# Nanobody variants against an Asticcacaulis HTH iclR-type domain-containing protein

Target, the HTH iclR-type domain-containing protein from Asticcacaulis: MIKDTDVQTKSVSGSQTLVRGLMIVEAVASGLVTLNDIAERAGLARSTAYRLASTLVEQGYLSVAPRDAGGGGYRLGDKFLRLSQQANGANG

Starting nanobody, numbered sequentially along the chain: QLQLVESGGGLVQAGGSMRLSCAASGTISDYLMGWHRQAPGKQRELVAKIFFTSTKYDDSVKGRFTISRDNTKNTVYLQMNSLKVEDTAVYYCAAYDPRKDFTSYWGQGTQVTVSS

Predicted complex (target, then binder):
Amino acid sequence: MIKDTDVQTKSVSGSQTLVRGLMIVEAVASGLVTLNDIAERAGLARSTAYRLASTLVEQGYLSVAPRDAGGGGYRLGDKFLRLSQQANGANG
Amino acid sequence: QLQLVESGGGLVQAGGSMRLSCAASGTISDYLMGWHRQAPGKQRELVAKIFFTSTKYDDSVKGRFTISRDNTKNTVYLQMNSLKVEDTAVYYCAAYDPRKDFTSYWGQGTQVTVSS
């Protein structure tokens, strides 16, 4: 129950951006595929979700696929699989 | 309503190069842009896609094809090098709007024929 309207917002923006990005990843991982659903789940304006999701696509944590007769939209990117394989392969 | 027009197709010898262009009637900077192809008797397949700076290619064309875009000209390109006979197909440009549930727009296609 803290009134955040009295606190300057710039002091934690970097940490909030990371948290928001992770929330988007988790929304996609839970099965959400459209920008609107992802933004709603993450509690973000659509424009903010779009910008963050686009960055995540550029970095390989998300991917976008063409629409088809039952699919398309946002998906997890290949980077999660590659990172997991690196960690397991190093232990050999 | 976004309109797309492909150009640059034609006949080329195996080992040659060709550049396709896709001119859009409006701004494409926020679209997922793709090149698809359909060979005779085959299903249409995605060859290359670009979203902002992120590109991805079908394994059959990696290292030979390059997708690029010029947002100031609303144009997407496909540079095709080291062409093979199996690259013969009608090539289609497509645009997908992520903000509209990936609603898609398509060109009418341009024929690429690679002769041995």

All structures and outcomes here were predicted by models, and none was tested experimentally.

## Design 1: p.Ser54Val

After p.Ser54Val in CDR2, the predicted affinity for the target was higher than that of the starting nanobody. The binder's serine had only grazed Val57 and Glu58 on a target helix, whereas valine packed against both. Its methyl groups probably suited the nonpolar surface offered by Val57 and the stem of Glu58. This design became the template, the running best on which further changes were made.

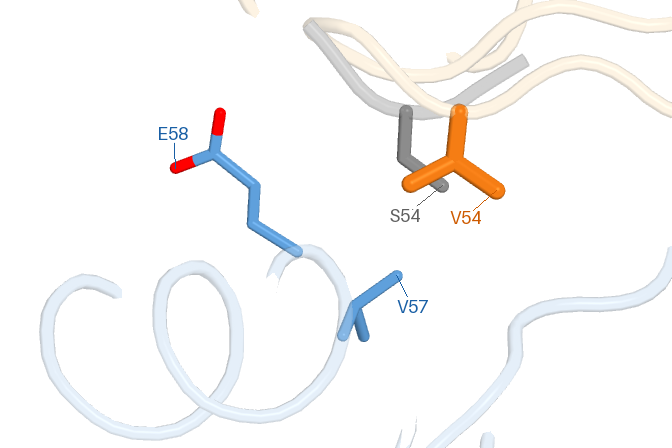
The p.Ser54Val change beside target Val57 and Glu58, with the old side chain in gray, the new one in orange and target residues in blue. The close-ups each come from a single predicted structure, whose polar contacts are dashed; the description keeps to bonds found in a majority of the models.

## Design 2: p.Lys56Ser and p.Lys100Asn

With p.Lys56Ser in CDR2 and p.Lys100Asn in CDR3, the binder was expected to bind the target better. Binder Lys56 had formed a salt bridge with target Asp78 in the starting model, but neither position held a consistent contact in the template or the new design. The contacts therefore did not explain the gain, although shedding positive charge may have mattered. Both changes joined the template.

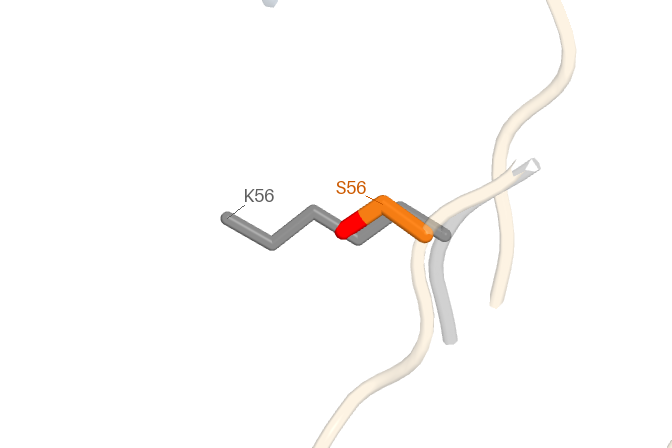
The p.Lys56Ser change, with no target residue near enough to be drawn.

## Design 3: p.Asp30Glu, p.Phe52Leu and p.Tyr96Asn

Here p.Asp30Glu in CDR1, p.Phe52Leu in CDR2 and p.Tyr96Asn in CDR3 raised predicted binding. Like the aspartate before it, binder Glu30 packed against target Tyr50 and hydrogen-bonded to it. The smaller Leu52 stayed against target Ser54 and Glu58 but no longer reached Tyr50. Asn96 kept the contact with target Pro66, and its amide added a hydrogen bond to the backbone of target Arg67.

Elsewhere, binder Trp106 came to rest against target Asp68, and binder Phe51 lost contact with target Ser54. No single change could be credited, and all three were carried forward.

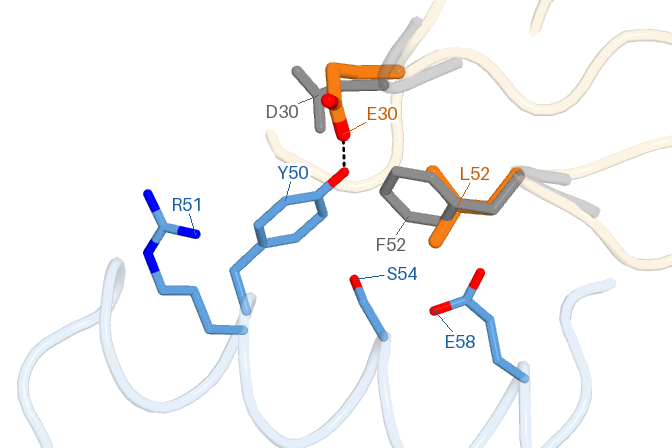
The p.Phe52Leu and p.Asp30Glu changes with target Tyr50, Arg51, Ser54 and Glu58.

## Design 4: p.Val54Asn and p.Asp101Tyr

After p.Val54Asn in CDR2 and p.Asp101Tyr in CDR3, the computed affinity was much lower. Binder Asn54 still met target Val57 but let go of Glu58. Tyr101 gave up the aspartate's backbone hydrogen bond to target Arg67, instead lying against target Thr34 and hydrogen-bonding to Asn36. Binder Phe102 also picked up target Gly72. The new contacts apparently did not make up for the old, though either change could have been responsible. Neither was kept.

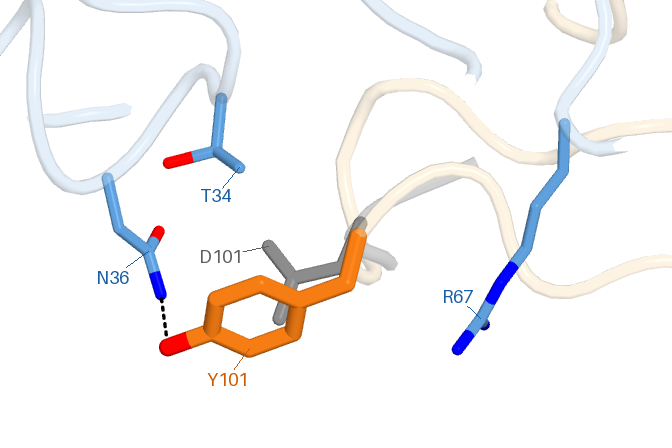
The p.Asp101Tyr change with target Thr34, Asn36 and Arg67.

## Design 5: p.Arg99Ile

With p.Arg99Ile in CDR3, the binder was predicted to bind worse. Isoleucine preserved the backbone hydrogen bond to target Arg46 and the packing against Tyr50, and it also reached target Leu35. However, binder Glu30 lost its hydrogen bond to target Tyr50. The long, flexible arginine may have supported that arrangement better than a branched hydrophobic residue could. The template retained Arg99.

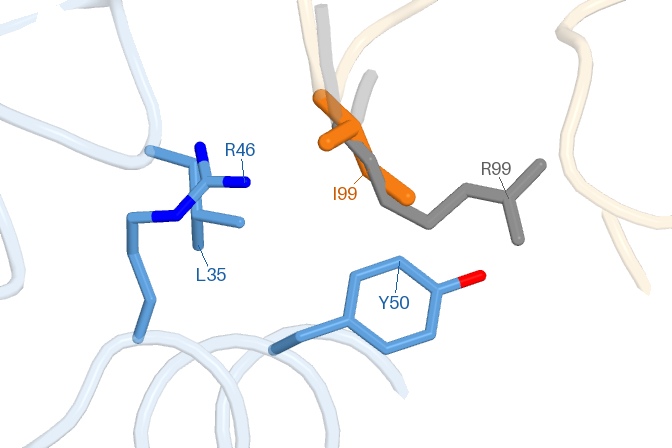
The p.Arg99Ile change with target Leu35, Arg46 and Tyr50.

## Design 6: p.Asn96Tyr

Here p.Asn96Tyr, which restored the starting CDR3 residue, kept modelled binding roughly steady. Tyrosine still lay against target Pro66, but the hydrogen bonds from binder positions 96 and 101 to target Arg67 disappeared, as did the contact between binder Trp106 and target Asp68. Either those interactions were worth little, or an aromatic ring against proline compensated for them. Asn96 stayed in the template.

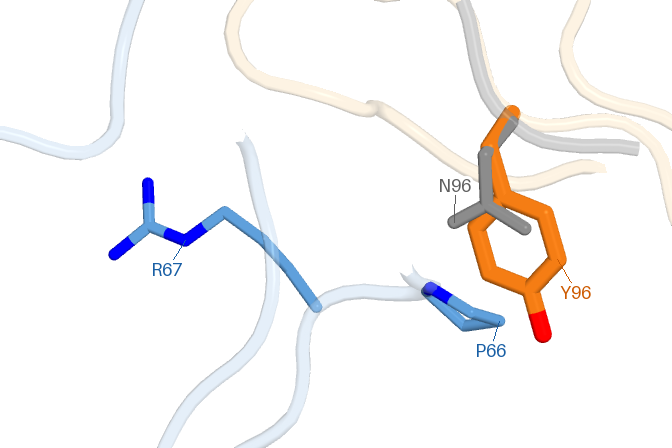
The p.Asn96Tyr change with target Pro66 and Arg67.

## Design 7: p.Asn96Leu and p.Phe102Asp

After p.Asn96Leu and p.Phe102Asp in CDR3, the predicted affinity was far lower. The binder could not be placed reliably, so its new contacts were unknown. In the template, Phe102 had nestled among target Val64, Arg67, Gly73 and Tyr74, where a small charged group would plausibly replace a ring poorly. Leucine also lacked the amide with which Asn96 had bonded to the target backbone. Both changes were dropped.

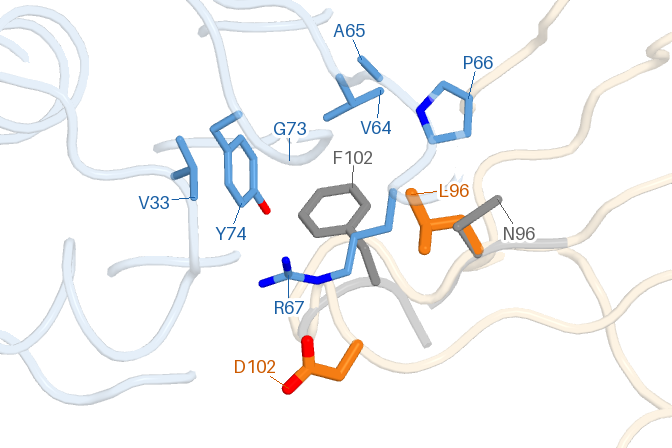
The p.Phe102Asp and p.Asn96Leu changes laid onto the template's pose, near target Val64, Pro66, Arg67, Gly73 and Tyr74.

## Design 8: p.Phe102Leu

With p.Phe102Leu alone, the binder was expected to bind far worse. Leucine merely brushed target Arg67 and lost the ring's packing against Val64, Gly73 and Tyr74. The binder shifted on the target, and its Asn96 no longer bonded to the Arg67 backbone. This suggested that the site needed the reach and flat face of phenylalanine as well as its hydrophobicity. The template kept Phe102.

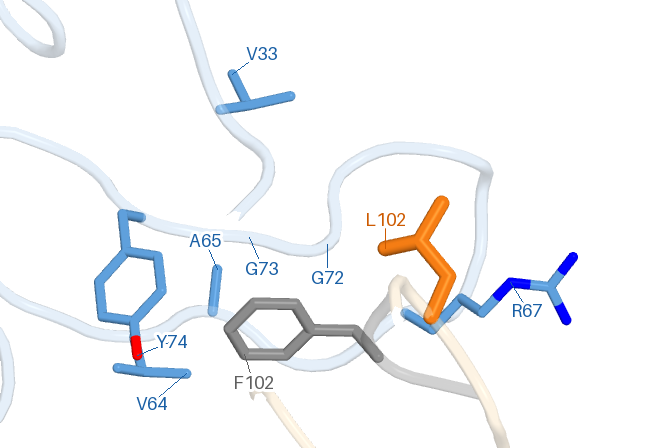
The p.Phe102Leu change among target residues including Val64, Arg67, Gly73 and Tyr74.

## Design 9: p.Phe51Leu

Here p.Phe51Leu in CDR2 sharply lowered predicted binding. The binder's phenylalanine had spanned Tyr50 and Val57 on the target helix and Val64 on a target strand, while leucine reached only Val64. Binder Leu32 also lost target Ala65. The smaller side chain seemed unable to bridge helix and strand, and Phe51 was retained.

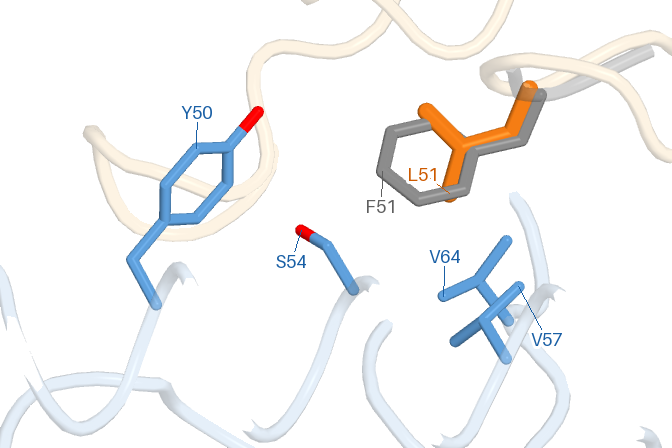
The p.Phe51Leu change with target Tyr50, Ser54, Val57 and Val64.

## Design 10: p.Lys49Leu, p.Phe51Trp and p.Pro98Tyr

After p.Lys49Leu and p.Phe51Trp in CDR2 and p.Pro98Tyr in CDR3, the modelled affinity was much lower, and no dependable binding geometry emerged. Leucine could not reproduce the hydrogen bond from binder Lys49 to the backbone of target Val64. Tryptophan may have crowded the space Phe51 had filled, and replacing Pro98, which had only skimmed target Leu35, Tyr50 and Tyr74, may have reshaped the loop. These effects could not be separated, and the template was unchanged.

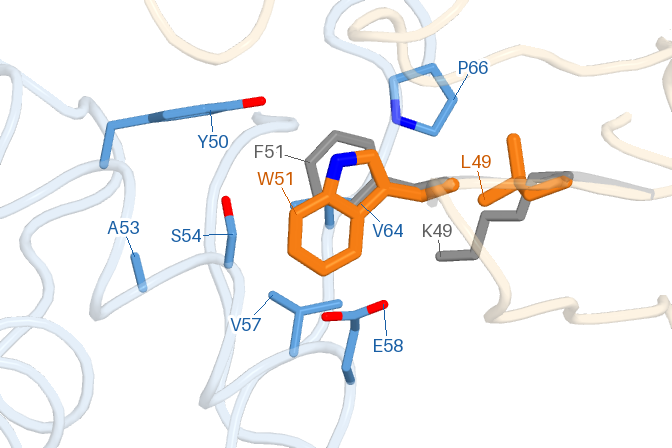
The p.Phe51Trp and p.Lys49Leu changes laid onto the template's pose, near target Tyr50, Val57, Val64 and Pro66.

## Design 11: p.Phe51Ser and p.Phe102Val

With p.Phe51Ser in CDR2 and p.Phe102Val in CDR3, the binder was predicted to bind far worse. Its position on the target became uncertain. Both original rings had pressed against target Val64 and its surroundings, so shrinking them together probably removed much of the interface's nonpolar core. Neither change went forward.

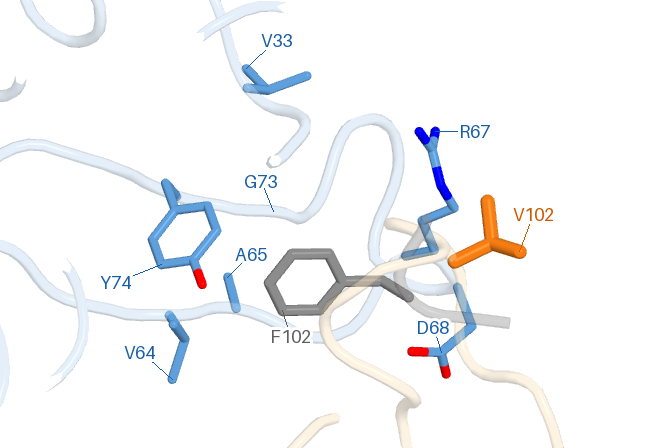
The p.Phe102Val change laid onto the template's pose, near target Val64, Arg67, Gly73 and Tyr74.

## Design 12: p.Asn96Gln, p.Arg99Ser and p.Phe102Met

Here p.Asn96Gln, p.Arg99Ser and p.Phe102Met, all in CDR3, greatly lowered computed binding. Binder Gln96 preserved the asparagine's interactions and added packing against target Arg67. Ser99 kept the backbone bond to target Arg46 but lost Tyr50. Met102 held target Val64, Arg67 and Gly73 and gained Gly72 and a backbone bond to Arg67, yet it missed Tyr74.

Binder Glu30 also lost its hydrogen bond to target Tyr50, and binder Leu32 parted from target Ala65. Poorer contact with the target's tyrosines was one plausible cause, though no change was isolated. The template stayed as it was.

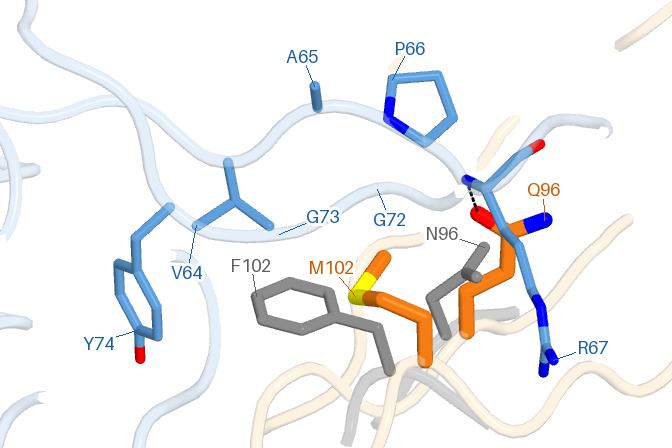
The p.Phe102Met and p.Asn96Gln changes with target residues including Val64, Pro66, Arg67, Gly72 and Tyr74.

## Design 13: p.Leu32Phe, p.Phe51Lys and p.Asp101Ser

After p.Leu32Phe in CDR1, p.Phe51Lys in CDR2 and p.Asp101Ser in CDR3, the expected affinity was far lower. The complex was too uncertain for contacts to be read. In the template, Leu32 had fitted against target Val64, Ala65 and Pro66, and the Asp101 backbone had bonded to target Arg67. Extra bulk at position 32 and a charge in the largely nonpolar site of Phe51 could each have hurt. All three changes were discarded.

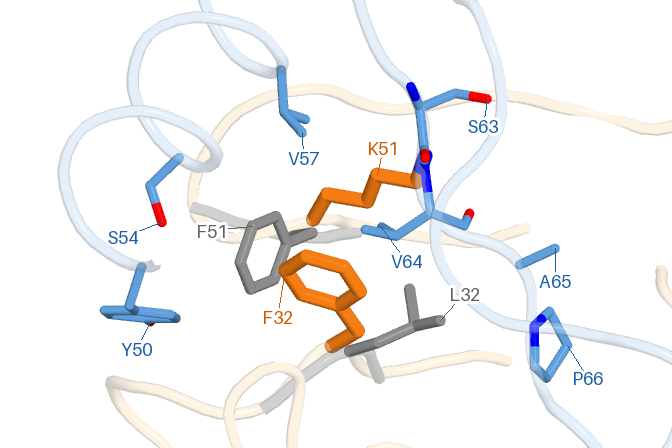
The p.Phe51Lys and p.Leu32Phe changes laid onto the template's pose, near target Tyr50, Val57, Val64, Ala65 and Pro66.

## Design 14: p.Leu32Phe, p.Phe51Ile and p.Asp101Gln

With p.Leu32Phe, p.Phe51Ile and p.Asp101Gln at the same positions, the binder was expected to bind much worse than the template. Again it had no trustworthy placement. Keeping position 51 hydrophobic did not rescue the combination, perhaps because isoleucine lacked the ring's span, although the other changes may have contributed. None was adopted.

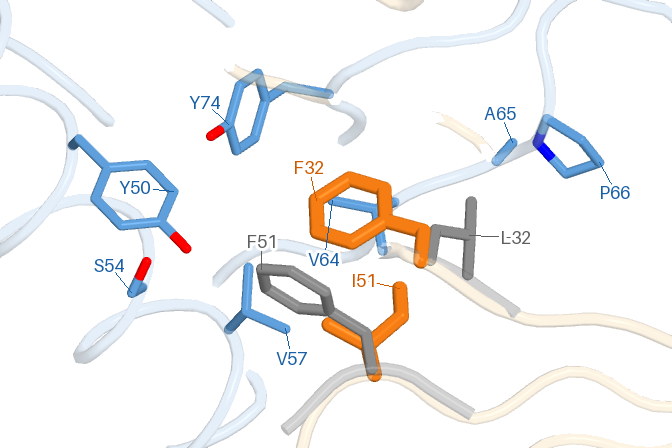
The p.Leu32Phe and p.Phe51Ile changes laid onto the template's pose, near target Tyr50, Val57, Val64, Ala65 and Pro66.

## Design 15: p.Glu30Asp, p.Tyr31Leu and p.Asn96Trp

Here p.Glu30Asp and p.Tyr31Leu in CDR1, with p.Asn96Trp in CDR3, kept predicted binding about level. Binder Asp30 engaged target Tyr50 as glutamate had, and position 31 made no lasting contact with either side chain. Trp96 rested against target Pro66 without the bond to the Arg67 backbone, and binder Trp106 lost target Asp68. As in design 6, an aromatic residue at 96 appeared acceptable. The template was not replaced.

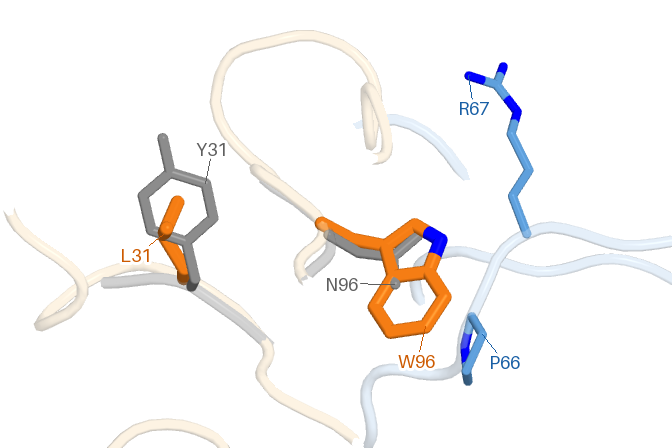
The p.Asn96Trp and p.Tyr31Leu changes with target Pro66 and Arg67.

## Design 16: p.Asn96Val

After p.Asn96Val in CDR3, the computed affinity was lower. Valine touched target Pro66 but could not bond to the Arg67 backbone. Binder Trp106 lost target Asp68, while binder Phe102 gained target Gly72. Tyrosine and tryptophan had incurred the same losses with little effect, so those alone did not explain the drop. Possibly valine offered neither an amide nor a broad ring in compensation. Asn96 remained.

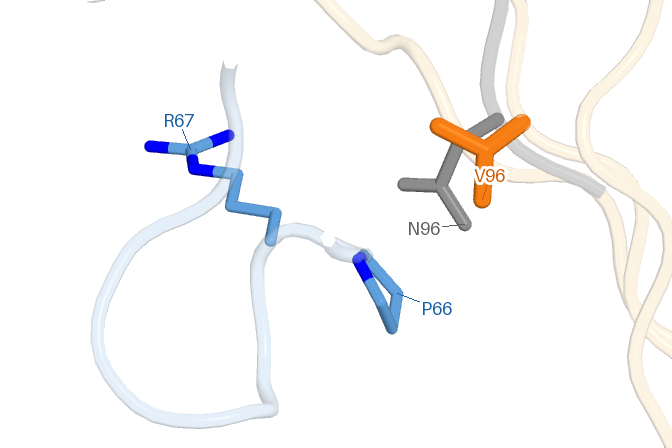
The p.Asn96Val change with target Pro66 and Arg67.

## Design 17: p.Leu32Tyr

With p.Leu32Tyr in CDR1, the binder was predicted to bind far worse. Tyrosine covered target Val64, Ala65 and Pro66 just as leucine had. Binder Phe102 gained target Gly72, and binder Glu30 lost its hydrogen bond to target Tyr50. These modest differences did not fully explain so large a drop, but the bigger ring may have strained the fit. Leu32 was kept.

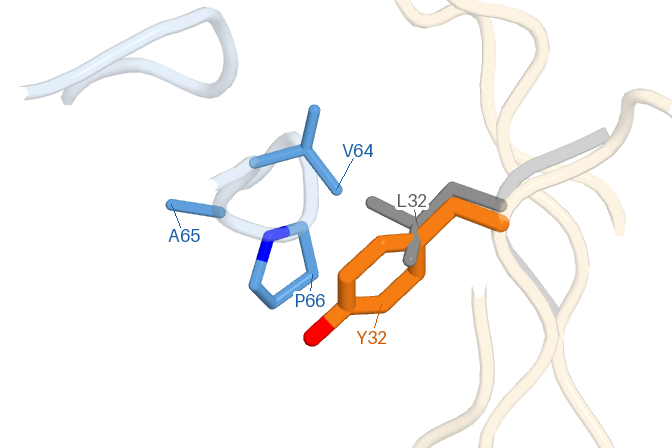
The p.Leu32Tyr change with target Val64, Ala65 and Pro66.

## Design 18: p.Leu32Trp

Here p.Leu32Trp steeply lowered modelled binding. Tryptophan held target Val64 but lost Ala65 and Pro66. Binder Asn96 also came away from target Pro66, and neither it nor binder Asp101 still bonded to target Arg67. The bulky indole probably kept this target loop from settling against CDR3. The change was not kept.

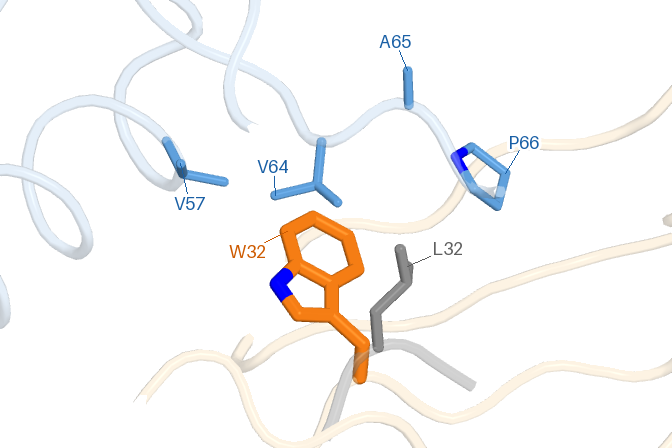
The p.Leu32Trp change with target Val57, Val64, Ala65 and Pro66.

## The final design and what the predictions favored

Design 3 was the best overall, with far better predicted binding than the start. It carried p.Asp30Glu, p.Phe52Leu, p.Ser54Val, p.Lys56Ser, p.Tyr96Asn and p.Lys100Asn, and its interface was modelled with confidence.

Final sequence: QLQLVESGGGLVQAGGSMRLSCAASGTISEYLMGWHRQAPGKQRELVAKIFLTVTSYDDSVKGRFTISRDNTKNTVYLQMNSLKVEDTAVYYCAANDPRNDFTSYWGQGTQVTVSS

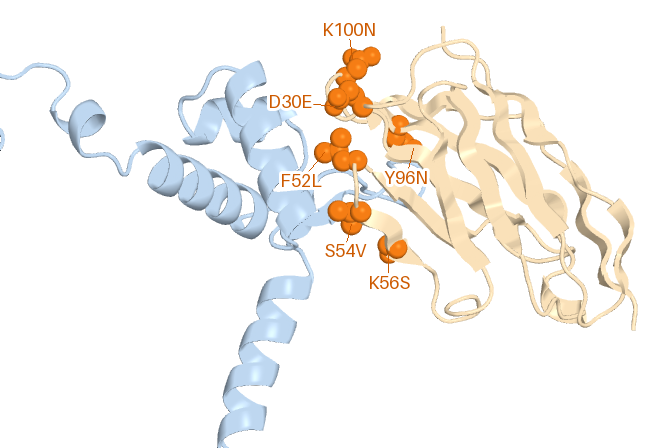
The whole final complex, with the target in pale blue, the binder in pale orange and side chains that differ from the start as orange spheres.

The predictions favored a closely fitted hydrophobic core around target Val64. Binder Phe51 bridged from there to the helix, Phe102 reached target Gly73 and Tyr74, and Leu32 covered target Ala65 and Pro66. Along the helix, valine was preferred to serine at binder position 54, next to Leu52, and arginine was preferred to isoleucine at 99. Either acidic residue at binder position 30 engaged target Tyr50, while position 96 accepted asparagine or an aromatic ring against target Pro66.

The favored model also had hydrogen bonds from binder Lys49, Thr53, Asp101 and His36 to target Val64, Glu58, Arg67 and Asp68, respectively, with framework Leu46 and Trp106 resting on the target loop. None of these positions was tested alone.

Above all, the predictions argued against shrinking either core phenylalanine or putting an aromatic ring at binder position 32, and less strongly against valine at 96 or isoleucine at 99.